Interviewer: The target is a response regulatory domain-containing protein from Herpetosiphon.

Target sequence: MATILAIDDSGLMQAFWVRILSRSQHTVVTVSSGDEMRAALTTLHPQLIFLDLSFPGENGFELLQQLRGYSQCLDIPVIAVSGYAGEDTRQACREAGFTDFLAKPFSLAELRSILTRYIENLTQLRALTR

Starting binder: NEEEDEEEVEKLIKKAKKILKKYENSTSMPDVLRVIEDIQAIIREIYKKSNSPKVKKQIKELKKLADKMIDRIFEAEEEED

This is the structural model for those sequences.
Amino acid sequence: MATILAIDDSGLMQAFWVRILSRSQHTVVTVSSGDEMRAALTTLHPQLIFLDLSFPGENGFELLQQLRGYSQCLDIPVIAVSGYAGEDTRQACREAGFTDFLAKPFSLAELRSILTRYIENLTQLRALTR
Amino acid sequence: NEEEDEEEVEKLIKKAKKILKKYENSTSMPDVLRVIEDIQAIIREIYKKSNSPKVKKQIKELKKLADKMIDRIFEAEEEED
Repeated sequence: MATILAIDDSGLMQAFWVRILSRSQHTVVTVSSGDEMRAALTTLHPQLIFLDLSFPGENGFELLQQLRGYSQCLDIPVIAVSGYAGEDTRQACREAGFTDFLAKPFSLAELRSILTRYIENLTQLRALTR
Repeated sequence: NEEEDEEEVEKLIKKAKKILKKYENSTSMPDVLRVIEDIQAIIREIYKKSNSPKVKKQIKELKKLADKMIDRIFEAEEEED
């Protein structure tokens, strides 16, 4: 079980994140703005962050920089989520410090691959030590 | 004006319901994600024109329909298990 922060201004996408990730037995917190993100991080210690780049009025690269200003987020994987999946966009995300990229529309297999890569091995190790 | 906005809101809600109906039996996550993005864009356009309790209730009904689409992806996956 991991705590996942999903940053997405779309209420329907937030519902999607909650439904899909709760079936993997992860705790999901959704926020819809930079202000909500900052408020949540006063107490939240996420283990994985999905950051949607399609925010009207927000710059996802600036939000990433703000995330990295929180000590609990320095080493946390931040996955860029974007409908613009060209190589230029992917490279810009890599250079900005995003950990990985998830192109919309994505498949369940693509999402599970991200979860396996960044959190499910840690959850499995923790279950063994209980 | 309010009459034009109200007519436009009704057209937008009908458009959203038509999209949701067209894909109501889809089990494809990429298709559902595309529909979710389309419905959300329509909801944003509706809120530009009205924020009345009636419109909020209609939007809540649209979201419930979209939620059922999301759930169908997992119901199909569970049956394959």

Designer: The structures and outcomes we discuss all come from computation, and none has been checked by experiment.

Interviewer: The first candidate is M29E+I70A. The binder's Met29, in helix 2, rests on the target's Phe16, Ile20, Phe106, Ser107 and Leu108; its Ile70, in helix 3, lies against target Phe16 and Arg19. What happens?

Designer: Predicted binding is far weaker, and no reliable bound arrangement emerges. Glutamate brings charge to a greasy patch while alanine removes nonpolar bulk, so either could be responsible. The starting design stays.

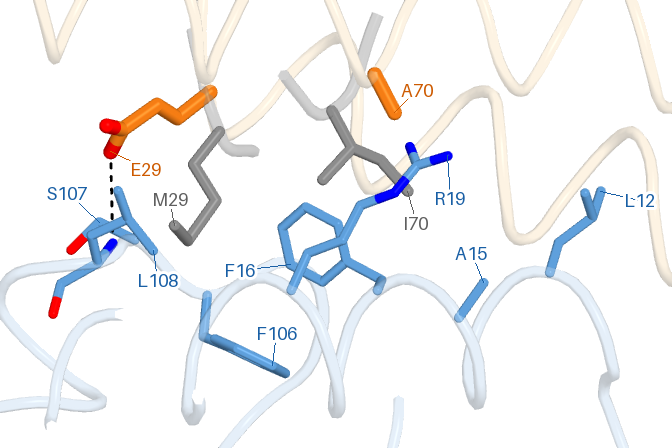
M29E+I70A near target Phe16, Arg19 and Leu108, with old side chains gray, new ones orange and target residues blue. These views use one predicted model apiece and draw its polar contacts as dashes; the text counts only contacts that most of the models share.

Interviewer: What about I36R+Q40L, in helix 2? Ile36 contacts target Leu12, Met13 and Phe16, and Gln40 hydrogen-bonds to target Ser10 and the backbone of Gly11 and Leu12.

Designer: The modelled interaction gets much weaker, again without a dependable placement. Arginine probably fits poorly among hydrophobic side chains, and leucine cannot supply those hydrogen bonds.

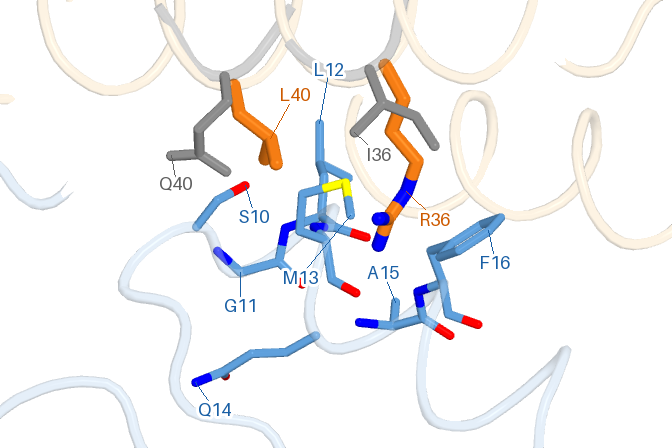
I36R+Q40L laid onto the earlier design's pose, near target Ser10, Leu12, Met13 and Phe16.

Interviewer: Take P30V+E77Y. Pro30 sits against target Pro105 and Ser107, and Glu77 forms a salt bridge with target Arg112.

Designer: Predicted binding is about the same, so neither is kept. Val30 retains target Pro105, Tyr77 leans on target Leu108, and the binder's Gln40 loses its backbone hydrogen bonds. New packing may offset the lost polar contacts.

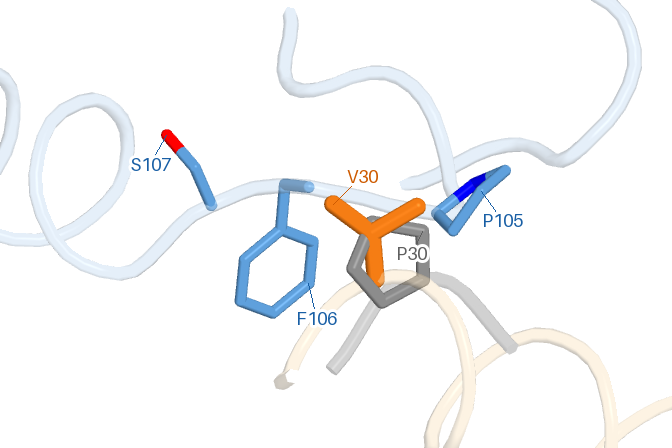
P30V beside target Pro105, Phe106 and Ser107.

Interviewer: And Q40S+A66G? Gln40 bonds to the target's Ser10 loop and neighbouring backbone, while Ala66, in helix 3, touches target Leu12.

Designer: This is expected to be a stronger binder, and it becomes the running best. Ser40 keeps only the hydrogen bond to target Ser10. Gly66 scarcely reaches target Leu12, which gains the binder's Ile70 as a partner and loses its Lys63. Smaller residues may let the helices settle differently, though the contacts don't clearly explain the gain.

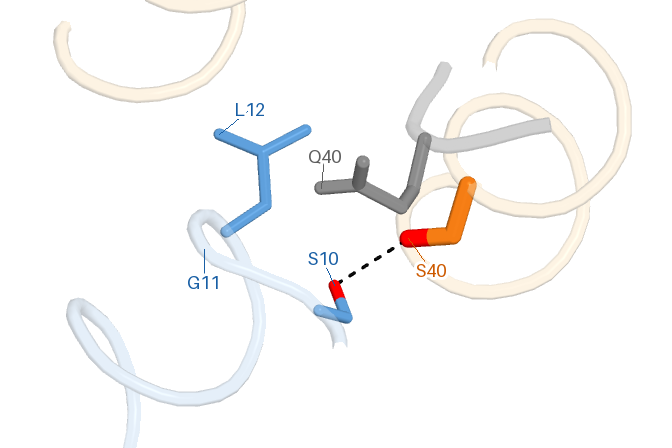
Q40S beside target Ser10, Gly11 and Leu12.

Interviewer: Next is K63E+E77I, in helix 3. Lys63 now only grazes target Leu12, and Glu77 just brushes target Arg23 and Leu108.

Designer: The modelled interaction gets stronger, and both mutations carry forward. Glu63 remains marginal at target Leu12, Ile77 hardly meets target Arg23, and the binder's Ile70 slips off target Arg19. These contacts offer no evident reason for the improvement.

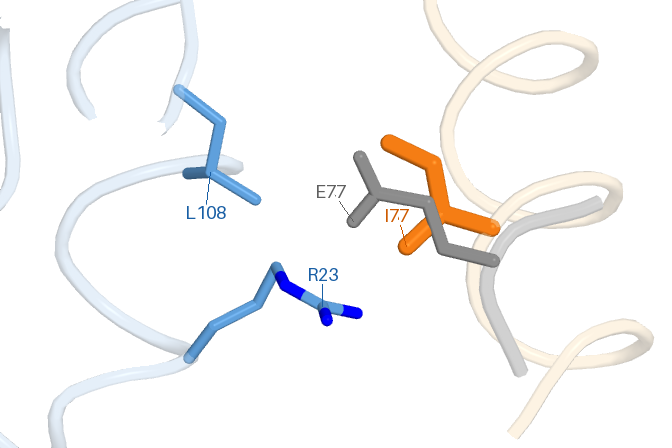
E77I near target Arg23 and Leu108.

Interviewer: How does E63M+F74Y fare? Glu63 makes little contact with target Leu12, whereas Phe74, also in helix 3, lies across target Phe16, Arg19, Ile20 and Arg23.

Designer: Predicted binding is much stronger, making this the running best. Met63 nestles against target Gly11 and Leu12, while Tyr74 contacts just target Arg19 and Arg23. The binder's Met29 also picks up target Ile20 and Phe106. Flexible, nonpolar methionine plausibly suits the leucine surface, and tyrosine the arginines, but the pair shares the credit.

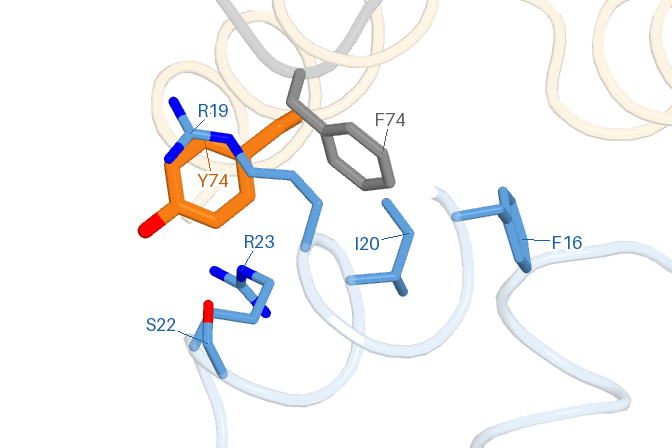
F74Y among target Phe16, Arg19, Ile20 and Arg23.

Interviewer: Consider E3P+Y74A. Glu3, in helix 1, has no lasting target contact; Tyr74 rests on target Arg19 and Arg23.

Designer: The modelled interaction is essentially unchanged, so the running best stands. Pro3 stays clear of the target, and Ala74 still reaches target Arg19. The ring seems dispensable, hinting that Met63 mattered more in the previous gain.

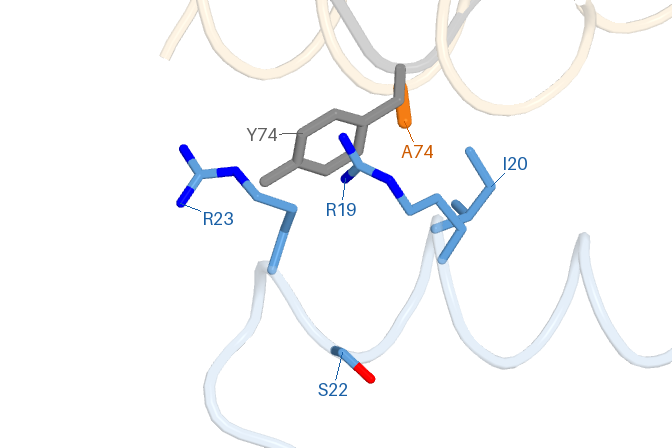
Y74A near target Arg19 and Arg23.

Interviewer: Then L33V+E78A. Leu33, in helix 2, sits among target Met13, Phe16, Pro105 and Phe106, and Glu78, in helix 3, pairs with target Arg23.

Designer: This is expected to bind about equally well, and it isn't adopted. Val33 exchanges target Met13 for Lys104, and the binder's Pro30 gains target Phe106. Ala78 gives up the salt bridge, perhaps cheaply because the binder's Asp81 can also pair with that arginine.

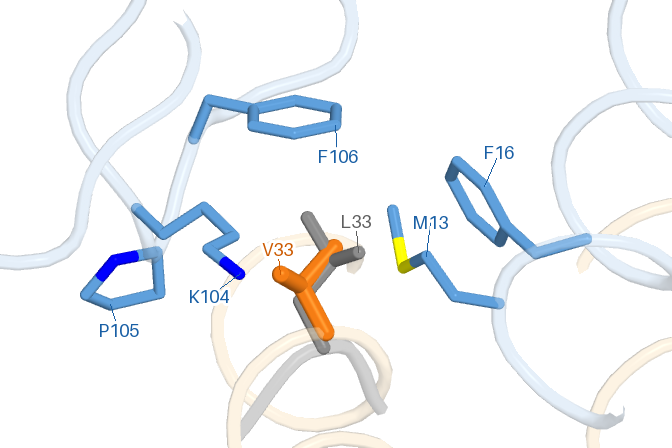
L33V among target Met13, Phe16, Lys104, Pro105 and Phe106.

Interviewer: What of K11R+L33V? Lys11, in helix 1, makes no steady contact, and Leu33 occupies that hydrophobic patch around target Phe16.

Designer: Predicted binding hardly moves, and the running best stays. Arg11 finds no partner, while Val33 contacts target Phe16, Lys104, Pro105 and Phe106. Valine apparently preserves enough nonpolar packing.

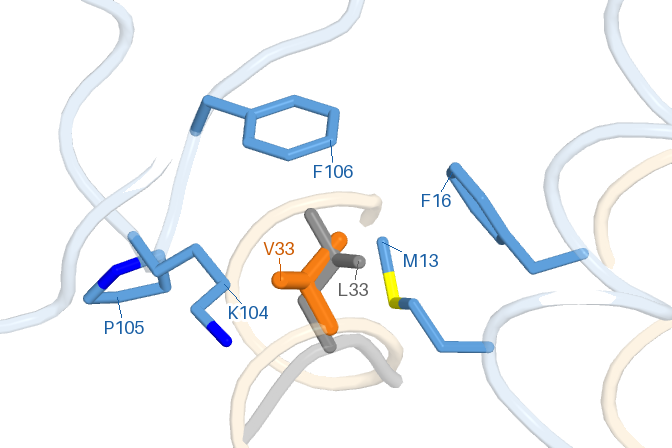
L33V beside target Phe16, Pro105 and Phe106.

Interviewer: And E3P+L33V, combining the noncontacting Glu3 position with Leu33's site against target Met13 and Phe16?

Designer: The modelled interaction holds level, and neither is retained. Pro3 contributes no contact, Val33 sits as before, and the binder's Pro30 again reaches target Phe106. Across different pairings, valine looks like an even exchange for leucine.

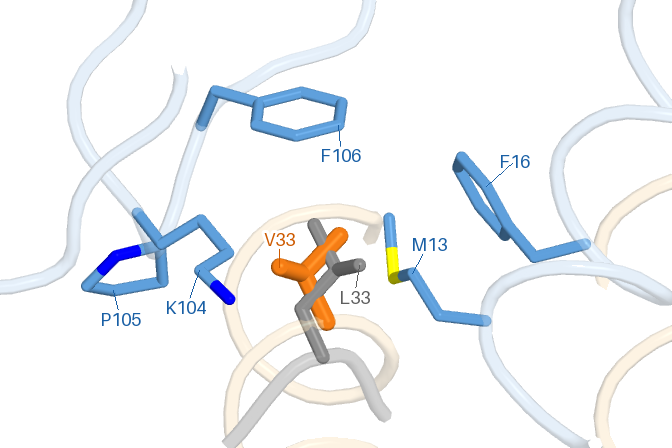
L33V with target Met13, Phe16 and Pro105.

Interviewer: Now E37R+Y74F. Glu37, in helix 2, makes a salt bridge to target Lys104; Tyr74 lies against target Arg19 and Arg23.

Designer: This is expected to be a far weaker binder, and it is dropped. Arg37 has no steady partner. Phe74 regains target Phe16 and Ile20, while the binder's Ile77 leaves target Leu108. Since position 74 tolerates alanine, I suspect the positive charge placed near the target's lysine, though the reversion could contribute.

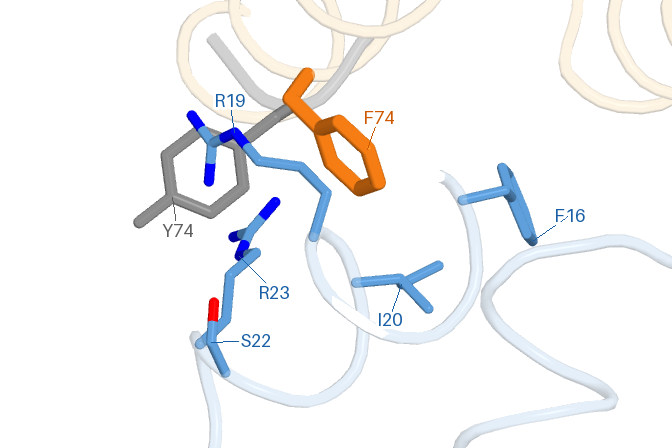
Y74F among target Phe16, Arg19, Ile20 and Arg23.

Interviewer: What does P30I+L33G do? Pro30 contacts target Pro105 and Ser107, with Leu33 alongside on target Met13, Phe16, Pro105 and Phe106.

Designer: Predicted binding is much weaker. Ile30 keeps proline's contacts and adds target Phe106, but Gly33 merely skims target Pro105. Unlike valine, glycine probably leaves a cavity, and it may also loosen the helix.

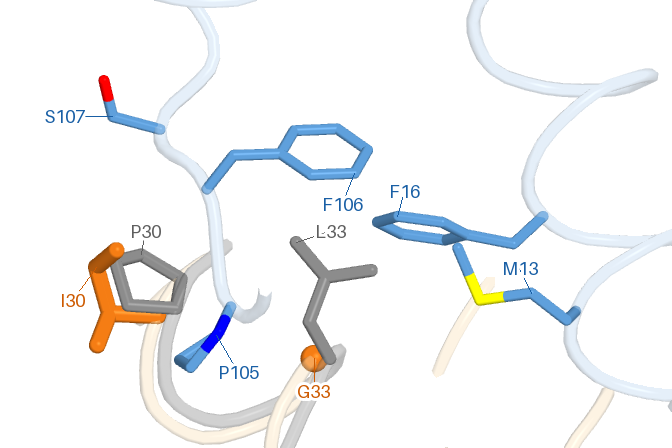
P30I+L33G near target Met13, Phe16, Pro105, Phe106 and Ser107.

Interviewer: Try M63L+I77K. Met63 covers target Gly11 and Leu12, and in the running best Ile77 rests on target Arg23 and Leu108.

Designer: The modelled interaction gets far weaker. Leu63 keeps only target Leu12, Lys77 keeps only target Leu108, and the binder's Tyr74 loses target Arg19. Leucine may lack methionine's reach, and lysine may be repelled by the target's nearby arginines.

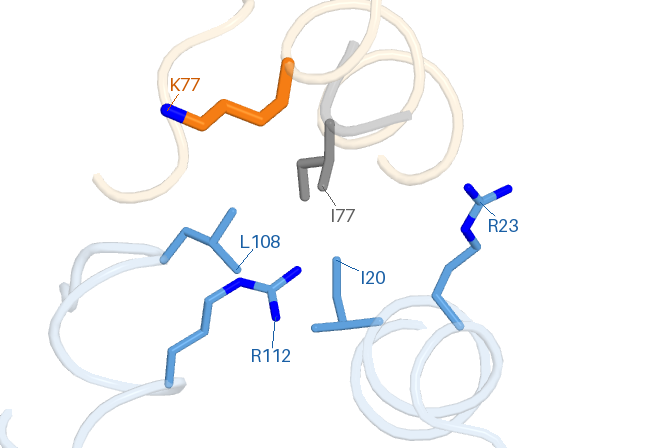
I77K near target Ile20, Arg23, Leu108 and Arg112.

Interviewer: How about S40L+M63W? Ser40 hydrogen-bonds to target Ser10, and Met63 lies against the adjacent target Gly11 and Leu12.

Designer: Predicted binding is far weaker, with no trustworthy docked position. Both mutations add bulk, and leucine removes a hydrogen bond, so crowding and lost polarity are plausible causes. Both candidates carrying Leu40 fare this way, though neither isolates it.

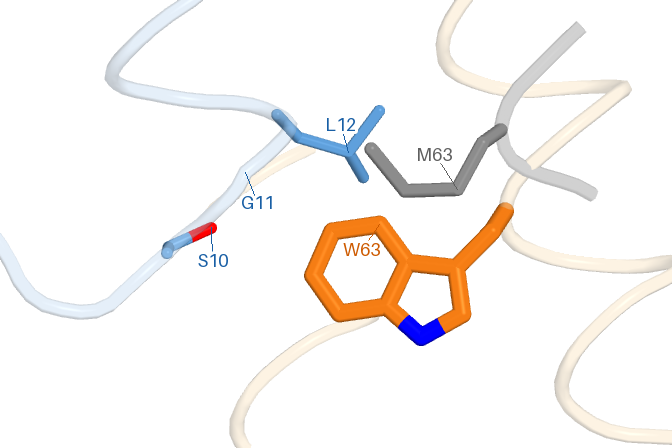
M63W beside target Ser10, Gly11 and Leu12.

Interviewer: Next comes I70M+D81Y. Ile70 contacts target Leu12, Ala15, Phe16 and Arg19. Asp81, at the binder's tail, forms salt bridges with target Arg23 and Arg112.

Designer: A much weaker binder is expected. Met70 only grazes target Leu12, and Tyr81 leans on target Leu108 and Arg112 without the charge pairing. Binder residues Met63, Tyr74 and Ile77 shed contacts too. Poorer central packing and lost salt bridges could both matter.

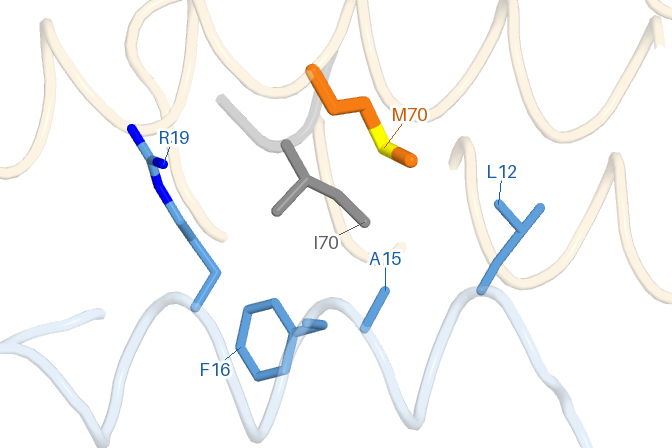
I70M among target Leu12, Ala15, Phe16 and Arg19.

Interviewer: And L33E+I73V? Leu33 sits against target Met13, Phe16, Pro105 and Phe106, while Ile73, in helix 3, just brushes target Ile20.

Designer: The modelled interaction gets much weaker, and the binder cannot be placed with confidence. Burying glutamate in that hydrophobic patch seems the likelier cause, although trimming Ile73 could disturb the binder's own packing.

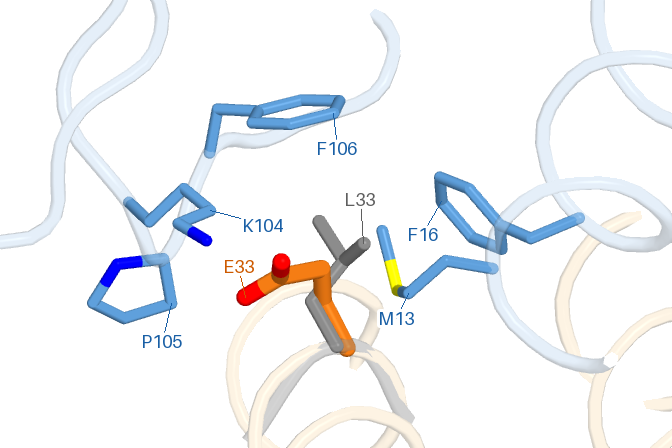
L33E near target Met13, Phe16, Pro105 and Phe106.

Interviewer: What about I73F+I77V? Ile73 makes only glancing contact with target Ile20, and Ile77 rests on target Arg23 and Leu108.

Designer: Predicted binding is weaker. Phe73 gains no contact for its extra size, and Val77 loses target Arg23 and scarcely reaches Leu108. The shorter side chain may leave this edge less well covered.

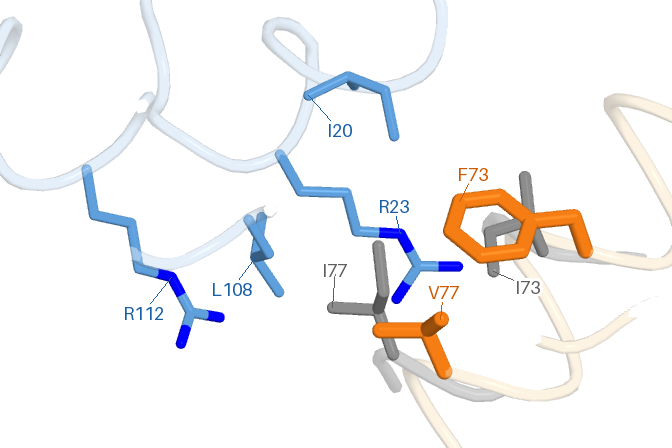
I73F+I77V near target Ile20, Arg23 and Leu108.

Interviewer: Take M63V+Y74W. Met63 contacts target Gly11 and Leu12; Tyr74 contacts target Arg19 and Arg23.

Designer: This one is expected to be a far weaker binder. Val63 hardly reaches target Leu12, and Trp74 trades target Arg19 for Ile20. Valine is probably too short and is less suited to a helix, though tryptophan's bulk may also interfere.

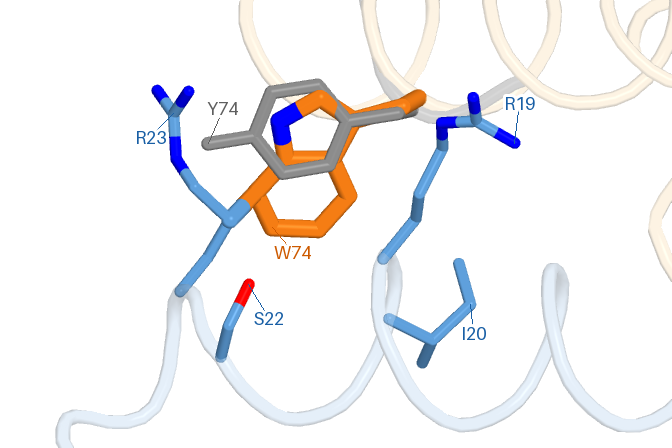
Y74W near target Arg19, Ile20 and Arg23.

Interviewer: And D71N+Y74L? Asp71, in helix 3, forms a salt bridge with target Arg19, while Tyr74 lies against target Arg19 and Arg23.

Designer: The modelled interaction gets weaker. Asn71 offers target Arg19 a neutral hydrogen bond instead, Leu74 contacts target Arg19 and Ile20, and the binder's Pro30 loses target Ser107. Given that alanine is tolerated at 74, the missing charge is my main suspect.

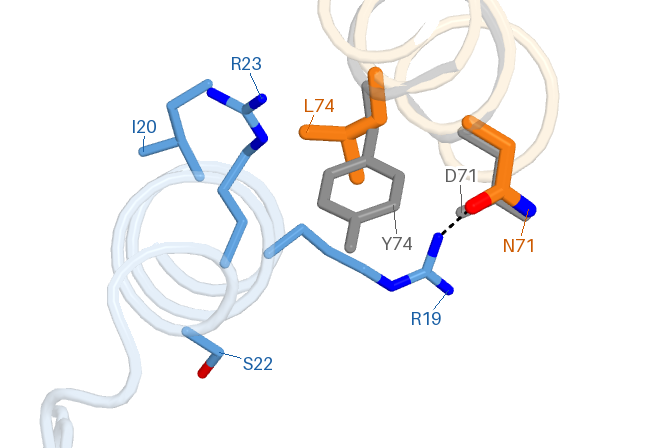
D71N+Y74L near target Arg19, Ile20 and Arg23.

Interviewer: Which design comes out best overall?

Designer: The sixth candidate, carrying Q40S+K63M+A66G+F74Y+E77I relative to the start. Its predicted binding is far stronger than the starting design's, and its interface is modelled with confidence.

Final sequence: NEEEDEEEVEKLIKKAKKILKKYENSTSMPDVLRVIEDISAIIREIYKKSNSPKVKKQIKELMKLGDKMIDRIYEAIEEED

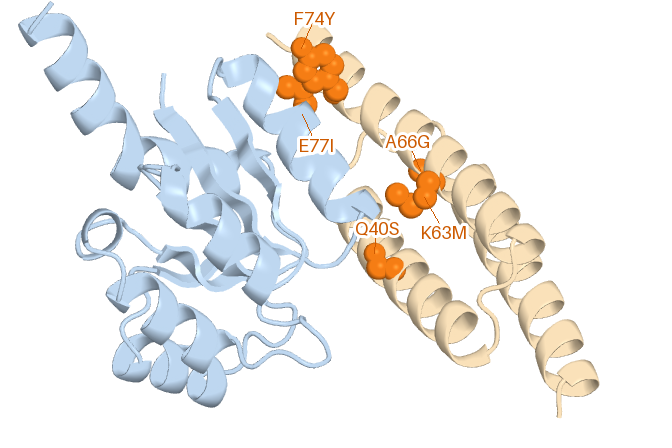
The whole final complex, target pale blue and binder pale orange, with side chains that differ from the start as orange spheres.

Interviewer: So what does this target want from a binder?

Designer: The predictions favor a nonpolar centre, with binder Met29, Leu33 or Val33, Ile36, Ile39 and Ile70 covering the target's surface around Leu12, Met13, Phe16 and Phe106. At the target's Ser10 to Leu12 corner, they favor the binder's small, polar Ser40 alongside Gly66, plus the long, flexible Met63. At the other edge, binder Ile77 suits target Leu108.

Around that centre, they favor complementary charges: binder Glu37 for target Lys104, binder Arg44 for target Asp9, binder Asp71 for target Arg19, and binder Asp81 for target Arg23 and Arg112. The binder's Glu78 and the ring at 74 appear more expendable, and the helix 1 mutations make no evident difference.

They disfavor charges or cavities in the hydrophobic centre, positive residues facing the target's lysine and arginines, leucine at 40, and branched or bulky replacements for Met63. Because mutations come in pairs, these individual preferences remain inferences.